Target, a RiboL-PSP-HEPN domain-containing protein from Gammaproteobacteria: MMPKKENAVNLQLILLGYNEAFERLQTGRSTARMAADSCRLYIPLLETLGWADVIEEWINEKYGKKWVKQLPASVHHLEEVIIGFRYARNVVHHRWSTAVELDEQPFLLQDWIWKNNLPSTKPQPTNEAAYKSRLAGRALRHTFKDLHTLYREVEANFS
Starting binder, a nanobody: QVQLVESGGGLVQAGGSLRLSCGASGTTKPPVVMGWYRQASGKQRELVASILINGVATYADSVKGRFTISRDNAKNTVYLQMNSLKPEDTAVYYCKAELLANLEIYRYWGQGTQVTVSS

In silico complex, binder last:
């Protein structure tokens, strides 16, 4: 328990890093939509997904691989969201894919959605199934809202 | 409601020293970032020094070696020790705090304290 103070400080800094990257992603969503250009999202998306990986590694080191089950039962269904994001991060990083596209709504209603099919890497059937179930075809803002619901419980319950 | 209260400003001769303090009330957790900004008459507000919850500090080039930022997380207080003061350090000094809560960053400013350095 001696490193508990250091761990609490490290979690807050990691969450700050995530939030700053996500703020850049939110800014990039608007400008990329106006330009109809998903390439403007690549860097902030990669940064945000990279911080999500850092958060997960920190939690795994301190609480083990089954950490979602240590959170309130109301968020246990969101474990599949994490797995889907892990798949998306892997593809964005290793295949240099933007992973997103504009939906087919009229311009004023358009939003960025996860592509239904991403370029394949090595076989990852469990992670790909989670991506198809929880991310594919859904708006970025909705999927990140799910992720953030889980992260708020991490912030509240893990130190 | 989170509030920041600065103290320690005043009039000082060039070459002198001042110590600014800023306490954050209305929160039980230490702010993730605390810092000092200053605004001289007719100029834009500029960063002076910033300090993370883990003690890592950064400084504007114009104050390096003369100013030291520190914080006491148990008291939610940040300090600015200002040594070797120059007339160009004359400004209103503002405390800033950034709190992380519910995965949101909330930014707060103090009302400011005047520092005047006479030649």
């Amino acid at each position: 328990m001696m490193p508990k103070k250091e761990n609490a400080v490290n979690l807050q800094l990691i969450l700050l890093g995530y939030n700053e990257a996500f703020e850049r992603l939110q800014t990039g969503r608007s400008t990329a939509r106006m330009a109809a250009d998903s390439c403007r999202l690549y860097i902030p998306l990669l940064e945000t997904l990279g911080w999500a990986d850092v958060i997960e590694e920190w939690i795994n080191e301190k609480y083990g691989k089954k950490w979602v089950k240590q959170l309130p039962a109301s968020v246990h269904h969101l474990e599949e969201v994490i797995i889907g994001f892990r798949y998306a991060r892997n593809v964005v990083h290793h295949r240099w894919s933007t992973a997103v596209e504009l939906d087919e709504q009229p311009f004023l209603l358009q939003d960025w959605i996860w592509k239904n099919n991403l370029p394949s890497t090595k076989p990852q059937p469990t992670n790909e199934a989670a991506y198809k179930s929880r991310l594919a075809g859904r708006a970025l803002r909705h999927t990140f809202k799910d992720l953030h619901t889980l992260y708020r419980e991490v912030e509240a319950n893990f130190s | 409601q989170v509030q920041l209260v600065e103290s320690g400003g005043g009039l000082v001769q060039a070459g002198g020293s001042l110590r600014l303090s800023c306490g954050a009330s209305g929160t039980t957790k230490p702010p993730v970032v605390m810092g000092w900004y200053r605004q001289a008459s007719g100029k834009q507000r500029e960063l002076v020094a910033s300090i993370l919850i883990n003690g890592v500090a950064t400084y504007a080039d114009s104050v390096k070696g003369r100013f030291t930022i520190s914080r006491d997380n148990a008291k939610n207080t940040v300090y600015l020790q200002m040594n070797s003061l120059k007339p160009e350090d004359t400004a209103v000094y503002y405390c800033k705090a950034e709190l992380l809560a519910n995965l949101e960053i909330y930014r707060y400013w103090g009302q400011g304290t005047q520092v005047t350095v006479s030649s």

Where does the nanobody sit? It rests on target helices that offer Gln12, Leu13, Leu15, Leu16, Asn19, Glu20, Glu23, His148, Tyr151, Arg152 and Glu155, and on a loop running from Glu6 to Asn10. The surface is mixed: leucines side by side with polar groups and several acids. The binder meets it with its three variable loops, CDR1 to CDR3. Residues are numbered sequentially along each chain, not by an antibody scheme.

Structures and outcomes here are computed: a structure prediction model judged every change in binding, and no laboratory measured any. Each variant is built from the working design, the best so far, and compared with it.

## Variant 1: Asn54Tyr

Q: Asn54, in the binder's CDR2, lies against the target's Leu13. What happens when this small polar side chain becomes a large aromatic one?

A: The edit is expected to reduce affinity, so the working design keeps Asn54. The model finds no dependable placement for the variant, so there are no new contacts to read. Tyrosine's much greater bulk is a possible reason.

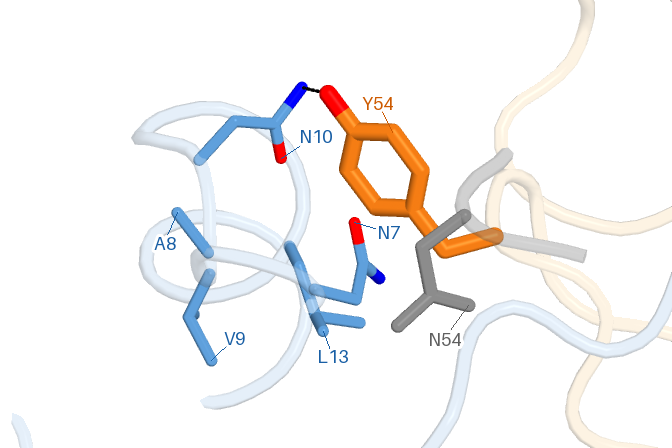
Close-up of Asn54Tyr, with the old side chain in gray, the new one in orange and target residues, including Asn7, Asn10 and Leu13, in blue. These views use one predicted model apiece and draw its polar contacts as dashes; the discussion ignores those that don't recur across predictions.

## Variant 2: Asn102His

Q: Asn102, in CDR3, hydrogen-bonds through its backbone to the target's Arg152 and Glu155. Does the side chain matter, then, if histidine takes its place?

A: Apparently it does: the edit is predicted to reduce affinity, and Asn102 stays. The variant's pose is too uncertain to show what becomes of the backbone bonds. Perhaps the larger ring disturbs the loop, but that is only an inference.

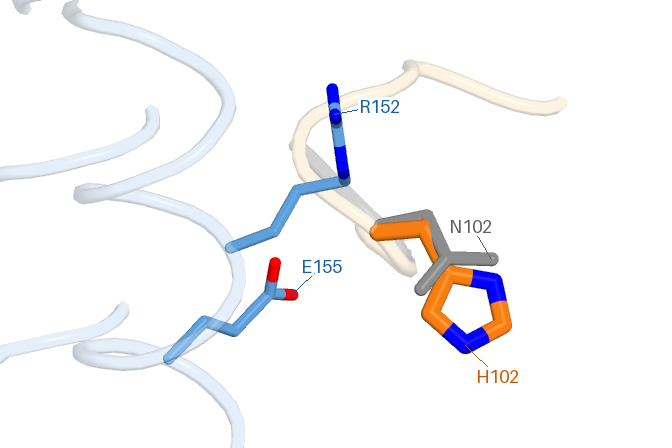
Close-up of Asn102His, with the target's Arg152 and Glu155.

## Variant 3: Val32Ile

Q: Val32, in CDR1, sits against the target's Gln12 and Leu16. Isoleucine is equally greasy and slightly larger. Is there room for it?

A: Affinity is expected to fall, and the working design is unchanged. The model offers no trustworthy pose to explain why. Since greasiness is kept, the added size is the likelier culprit.

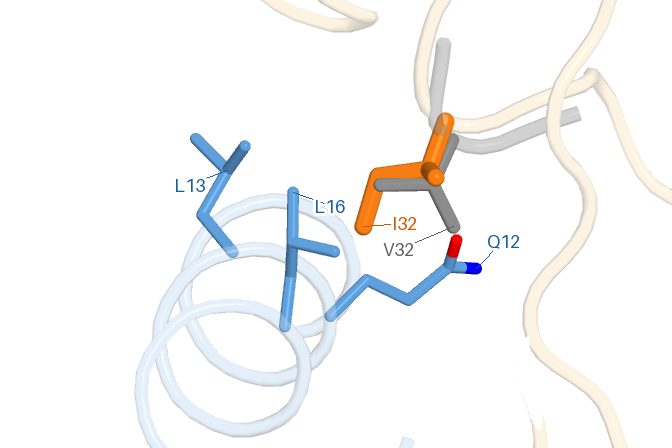
Close-up of Val32Ile, with the target's Gln12, Leu13 and Leu16.

## Variant 4: Val32Asn

Q: The same Val32 touches one polar target residue, Gln12, and one greasy one, Leu16. Could asparagine, which is polar, serve here?

A: This edit, too, is modelled to reduce affinity, and Val32 remains. Again the placement is unreliable. A polar side chain probably gives up favorable greasy contact with Leu16.

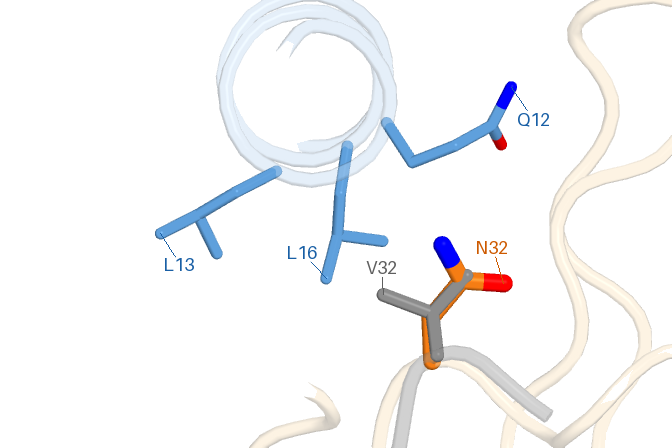
Close-up of Val32Asn, with the target's Gln12, Leu13 and Leu16.

## Variant 5: Ile105Thr

Q: Ile105, in CDR3, lies against the target's Leu16 and Asn19, one greasy and one polar. What if it becomes threonine, which carries both a methyl and a hydroxyl?

A: The edit is expected to enhance affinity, and Thr105 joins the working design. Thr105 still touches Leu16 and now hydrogen-bonds to Asn19, while the binder's Val32 also reaches Leu13. Threonine's mixed character plausibly suits this mixed pair of neighbors.

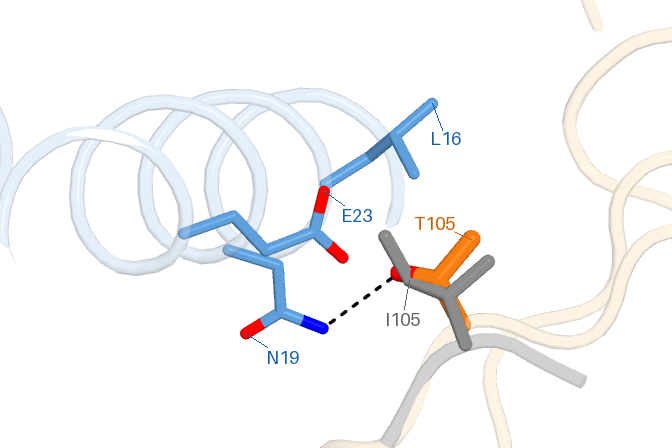
Close-up of Ile105Thr, with the target's Leu16, Asn19 and Glu23.

## Variant 6: Leu52Ile

Q: Leu52, in CDR2, rests on the target's Leu13. Isoleucine has the same atoms, branched differently. Is the swap neutral?

A: Not by this prediction: affinity is expected to drop, and Leu52 stays. Yet Ile52 still lies against Leu13, so the listed contacts don't account for the loss. A difference in side-chain shape may be behind it.

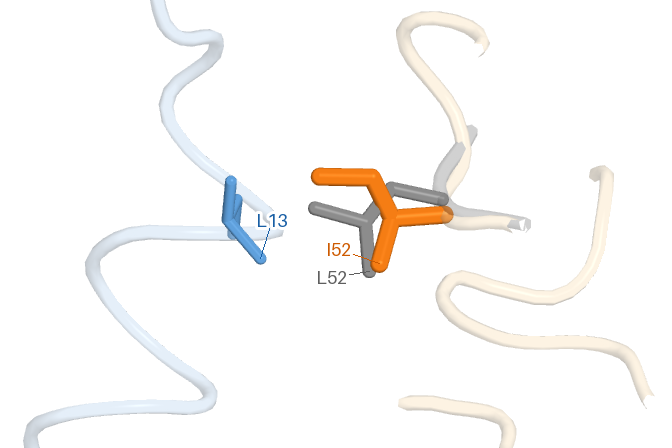
Close-up of Leu52Ile, with the target's Leu13.

## Variant 7: Val32Tyr

Q: In the working design Val32 touches the target's Gln12, Leu13 and Leu16. Would a big aromatic ring cover more of them?

A: The edit is expected to reduce affinity by a large margin, so Val32 is kept. The model can't settle on a pose for the variant. Tyrosine is far larger than valine, and crowding is the natural suspicion.

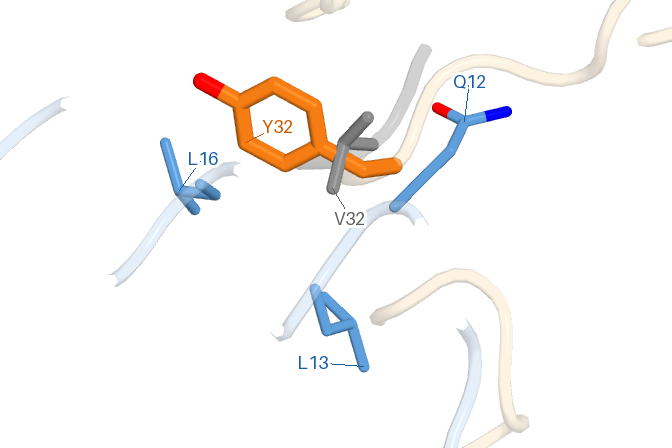
Close-up of Val32Tyr, with the target's Gln12, Leu13 and Leu16.

## Variant 8: Glu104Asp

Q: Glu104, in CDR3, only grazes the target's Asn19 and Arg152. Aspartate keeps the negative charge on a shorter side chain. Does the length count?

A: It seems to. Affinity is predicted to decrease, and Glu104 remains in the working design. Asp104 retains a glancing touch on Asn19 but loses the one on Arg152, a positively charged residue that the shorter acid may not reach as well.

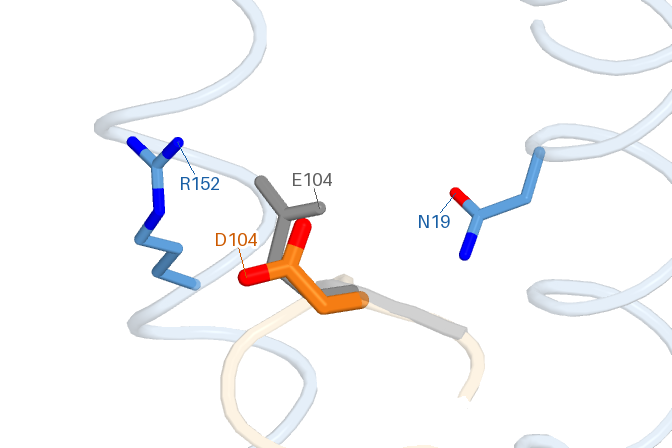
Close-up of Glu104Asp, with the target's Asn19 and Arg152.

## Variant 9: Ile53Asn

Q: Ile53, in CDR2, leans on two greasy target residues, Val9 and Leu13. What if asparagine, a polar residue, replaces it?

A: The edit is expected to enhance affinity, and Asn53 enters the working design. It hydrogen-bonds to the target's Asn10 and Gln12. Nearby, the binder's Asn54 now touches Asn7 and its side chain hydrogen-bonds to the backbone of Ala8, while Val56 also meets Asn7. Polar target neighbors probably favor the polar side chain.

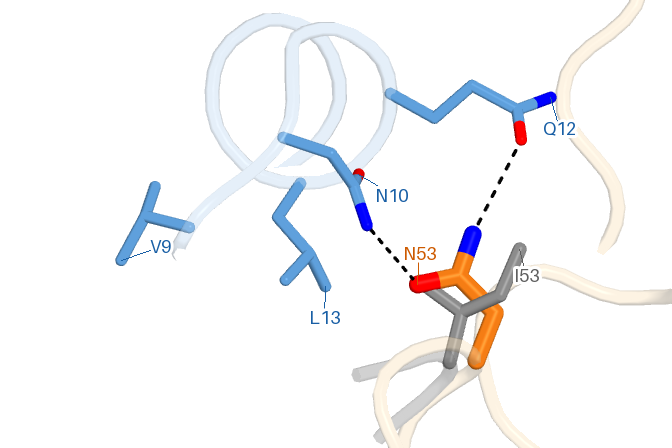
Close-up of Ile53Asn, with the target's Val9, Asn10, Gln12 and Leu13.

## Variant 10: Leu103Phe

Q: Leu103, in CDR3, lies on the target's His148 and Tyr151, and its backbone hydrogen-bonds to Glu155. Would a phenylalanine ring beside these aromatic residues do more?

A: It touches more, but affinity is expected to be much reduced, and Leu103 stays. Phe103 keeps the old contacts and adds Leu15, Tyr18, Asn19 and Arg152, while the binder's Val56 loses Asn7. The longer contact list doesn't explain the result; the strain of fitting a larger side chain might.

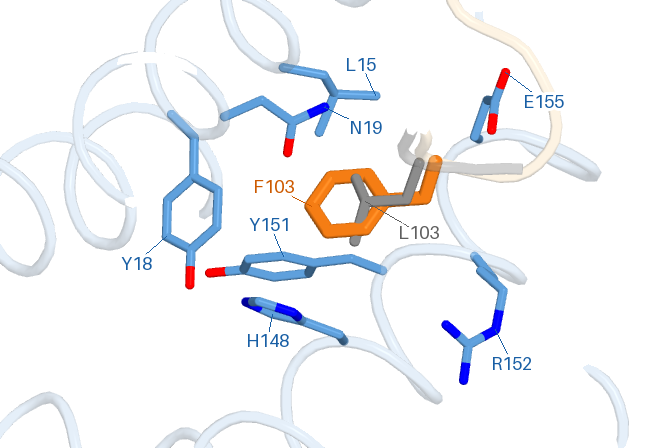
Close-up of Leu103Phe, with target residues including Leu15, Tyr18, His148, Tyr151 and Glu155.

## Variant 11: Asn53Ala

Q: Asn53 hydrogen-bonds to the target's Asn10 and Gln12. How much rests on that side chain, if alanine cuts it back to a methyl?

A: A great deal, by this prediction: the edit is expected to reduce affinity strongly, and Asn53 is retained. Ala53 makes no lasting contact with the target. Alanine's side chain cannot hydrogen-bond, which fits the loss.

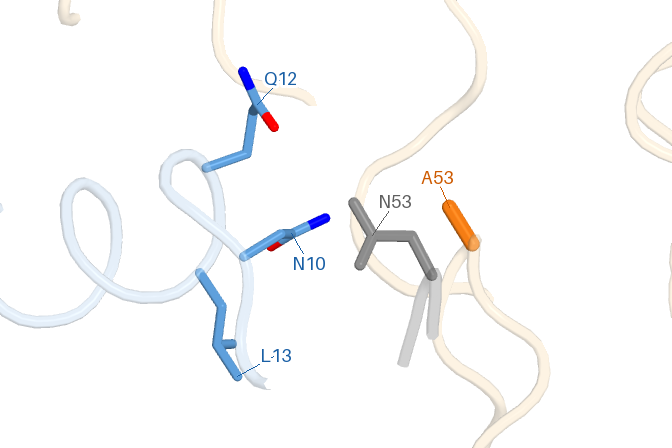
Close-up of Asn53Ala, with the target's Asn10, Gln12 and Leu13.

## Variant 12: Leu100Gln

Q: Leu100, in CDR3, touches the target's Leu15 along with Gln12 and Glu155. With two polar neighbors out of three, could glutamine do the job?

A: The edit is expected to weaken binding severely, and the working design holds on to Leu100. No pose of the variant is reliable enough to interpret. Losing greasy contact with Leu15 is a reasonable guess at the cause.

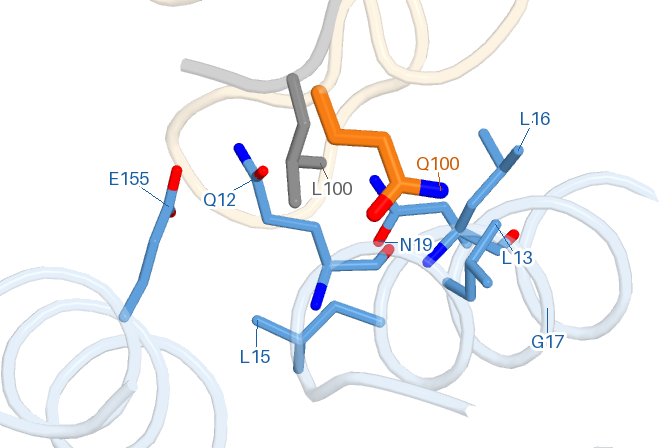
Close-up of Leu100Gln, the variant laid onto the earlier design's pose, with target residues including Gln12, Leu15 and Glu155.

## Variant 13: Leu100Ile

Q: At the same position, Leu100 touches Gln12, Leu15 and Glu155 on the target. If the side chain stays greasy and only its branching changes, to isoleucine, is that enough?

A: Here also a large fall in affinity is predicted, and Leu100 stays. Ile100 touches Leu15 and Leu16 but no longer Gln12 or Glu155, and the binder's Asn54 loses Asn7. Greasiness alone seems insufficient; leucine's shape probably matters too.

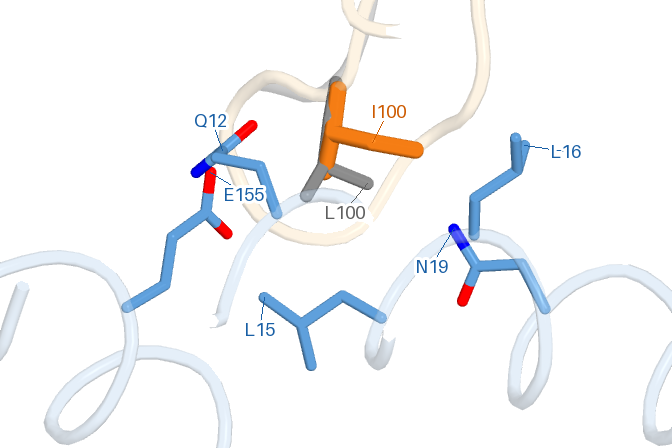
Close-up of Leu100Ile, with the target's Gln12, Leu15, Leu16, Asn19 and Glu155.

## Variant 14: Glu98Lys

Q: Glu98, in CDR3, sits close to the target's Glu20, one negative charge near another. What does reversing the binder's charge with lysine do?

A: The edit is expected to enhance affinity, and Lys98 becomes part of the working design. It forms a salt bridge with Glu20 and lies against Leu16; the binder's Arg107 now forms a salt bridge with Glu20 as well. Replacing repulsion with attraction is the likely reason.

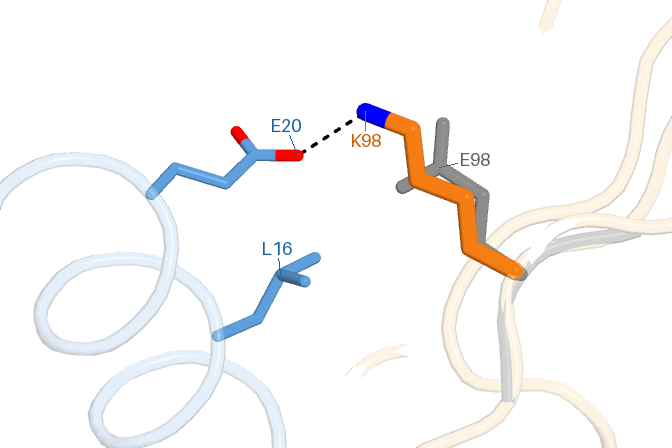
Close-up of Glu98Lys, with the target's Leu16 and Glu20.

## Variant 15: Val32Ile, in the new setting

Q: The working design has changed since isoleucine was first tried at Val32, which now touches Gln12, Leu13 and Leu16. Does the edit fare differently?

A: No, it is again expected to reduce affinity, and valine stays. Ile32 touches the same three target residues, but contacts slip elsewhere: the binder's Asn54 loses Leu13, Lys98 loses Leu16 and Leu100 loses Gln12. The slightly larger side chain may push its neighbors out of their best positions.

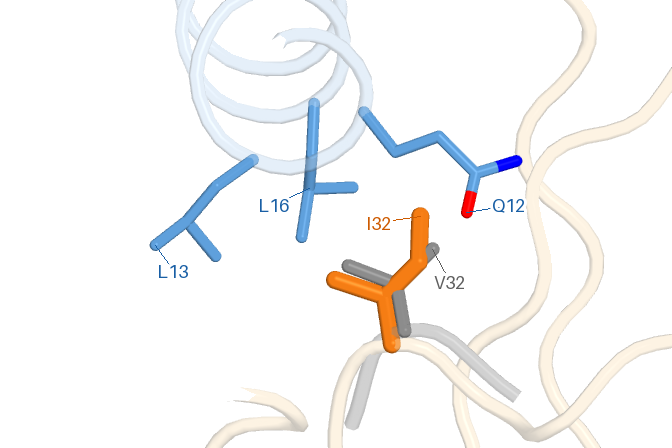
Close-up of Val32Ile in the later design, with the target's Gln12, Leu13 and Leu16.

## Variant 16: Gly55Asn

Q: Gly55, in CDR2, has no lasting contact with the target. Can asparagine find one?

A: Hardly. Affinity is expected to stay about the same, and the working design keeps Gly55. Asn55 only brushes Asn7, too little contact to suggest a real gain.

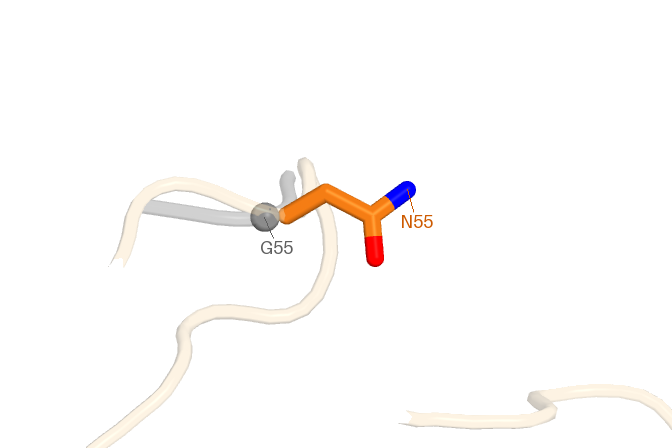
Close-up of Gly55Asn, where no target residue is close enough to be drawn.

## What this target wants

The best design overall carries three edits, Ile105Thr, Ile53Asn and Glu98Lys, and is predicted to bind far better than the start.

Final binder: QVQLVESGGGLVQAGGSLRLSCGASGTTKPPVVMGWYRQASGKQRELVASILNNGVATYADSVKGRFTISRDNAKNTVYLQMNSLKPEDTAVYYCKAKLLANLETYRYWGQGTQVTVSS

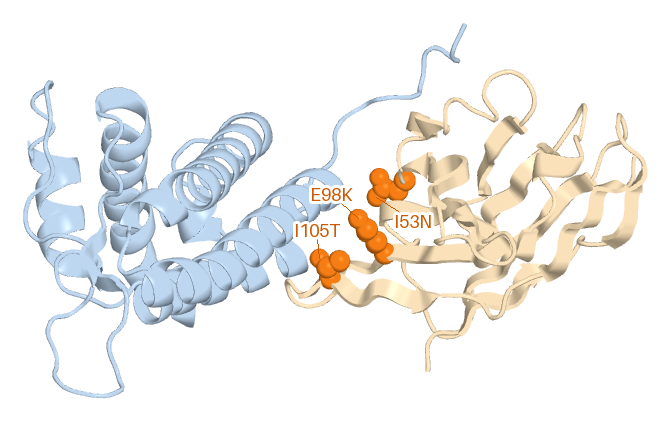
The whole final complex, with the target in pale blue, the binder in pale orange and the side chains that differ from the start as orange spheres.

What do the predictions favor? First, well-fitted greasy side chains over the target's leucines. Val32, Leu52, Leu100 and Leu103 hold this part of the interface, and every replacement tried there is expected to cost affinity, even isoleucine at 32, 52 and 100. Avoid extra bulk at 32 and 103, and polar side chains at 32 and 100.

Second, polar side chains where the target is polar. Asn53 serves Asn10 and Gln12, and both isoleucine and alanine are predicted to be worse there. Thr105 suits Leu16 and Asn19 together. Asn54 meets Asn7, Leu13 and the backbone of Ala8, and tyrosine is disfavored in its place.

Third, positive charge facing the target's acids. Lys98 pairs with Glu20, Arg107 with Glu20 and Glu23, and Lys29 with Glu155; of these, only position 98 was tested. Avoid an acid at 98, though not everywhere: Glu104, near Arg152, is favored over aspartate.

Asn102 is best left alone, judging by the one edit tried, while Gly55 seems to matter little. And a longer contact list is no guarantee: Leu103Phe touches more of the target, yet is expected to bind far less well.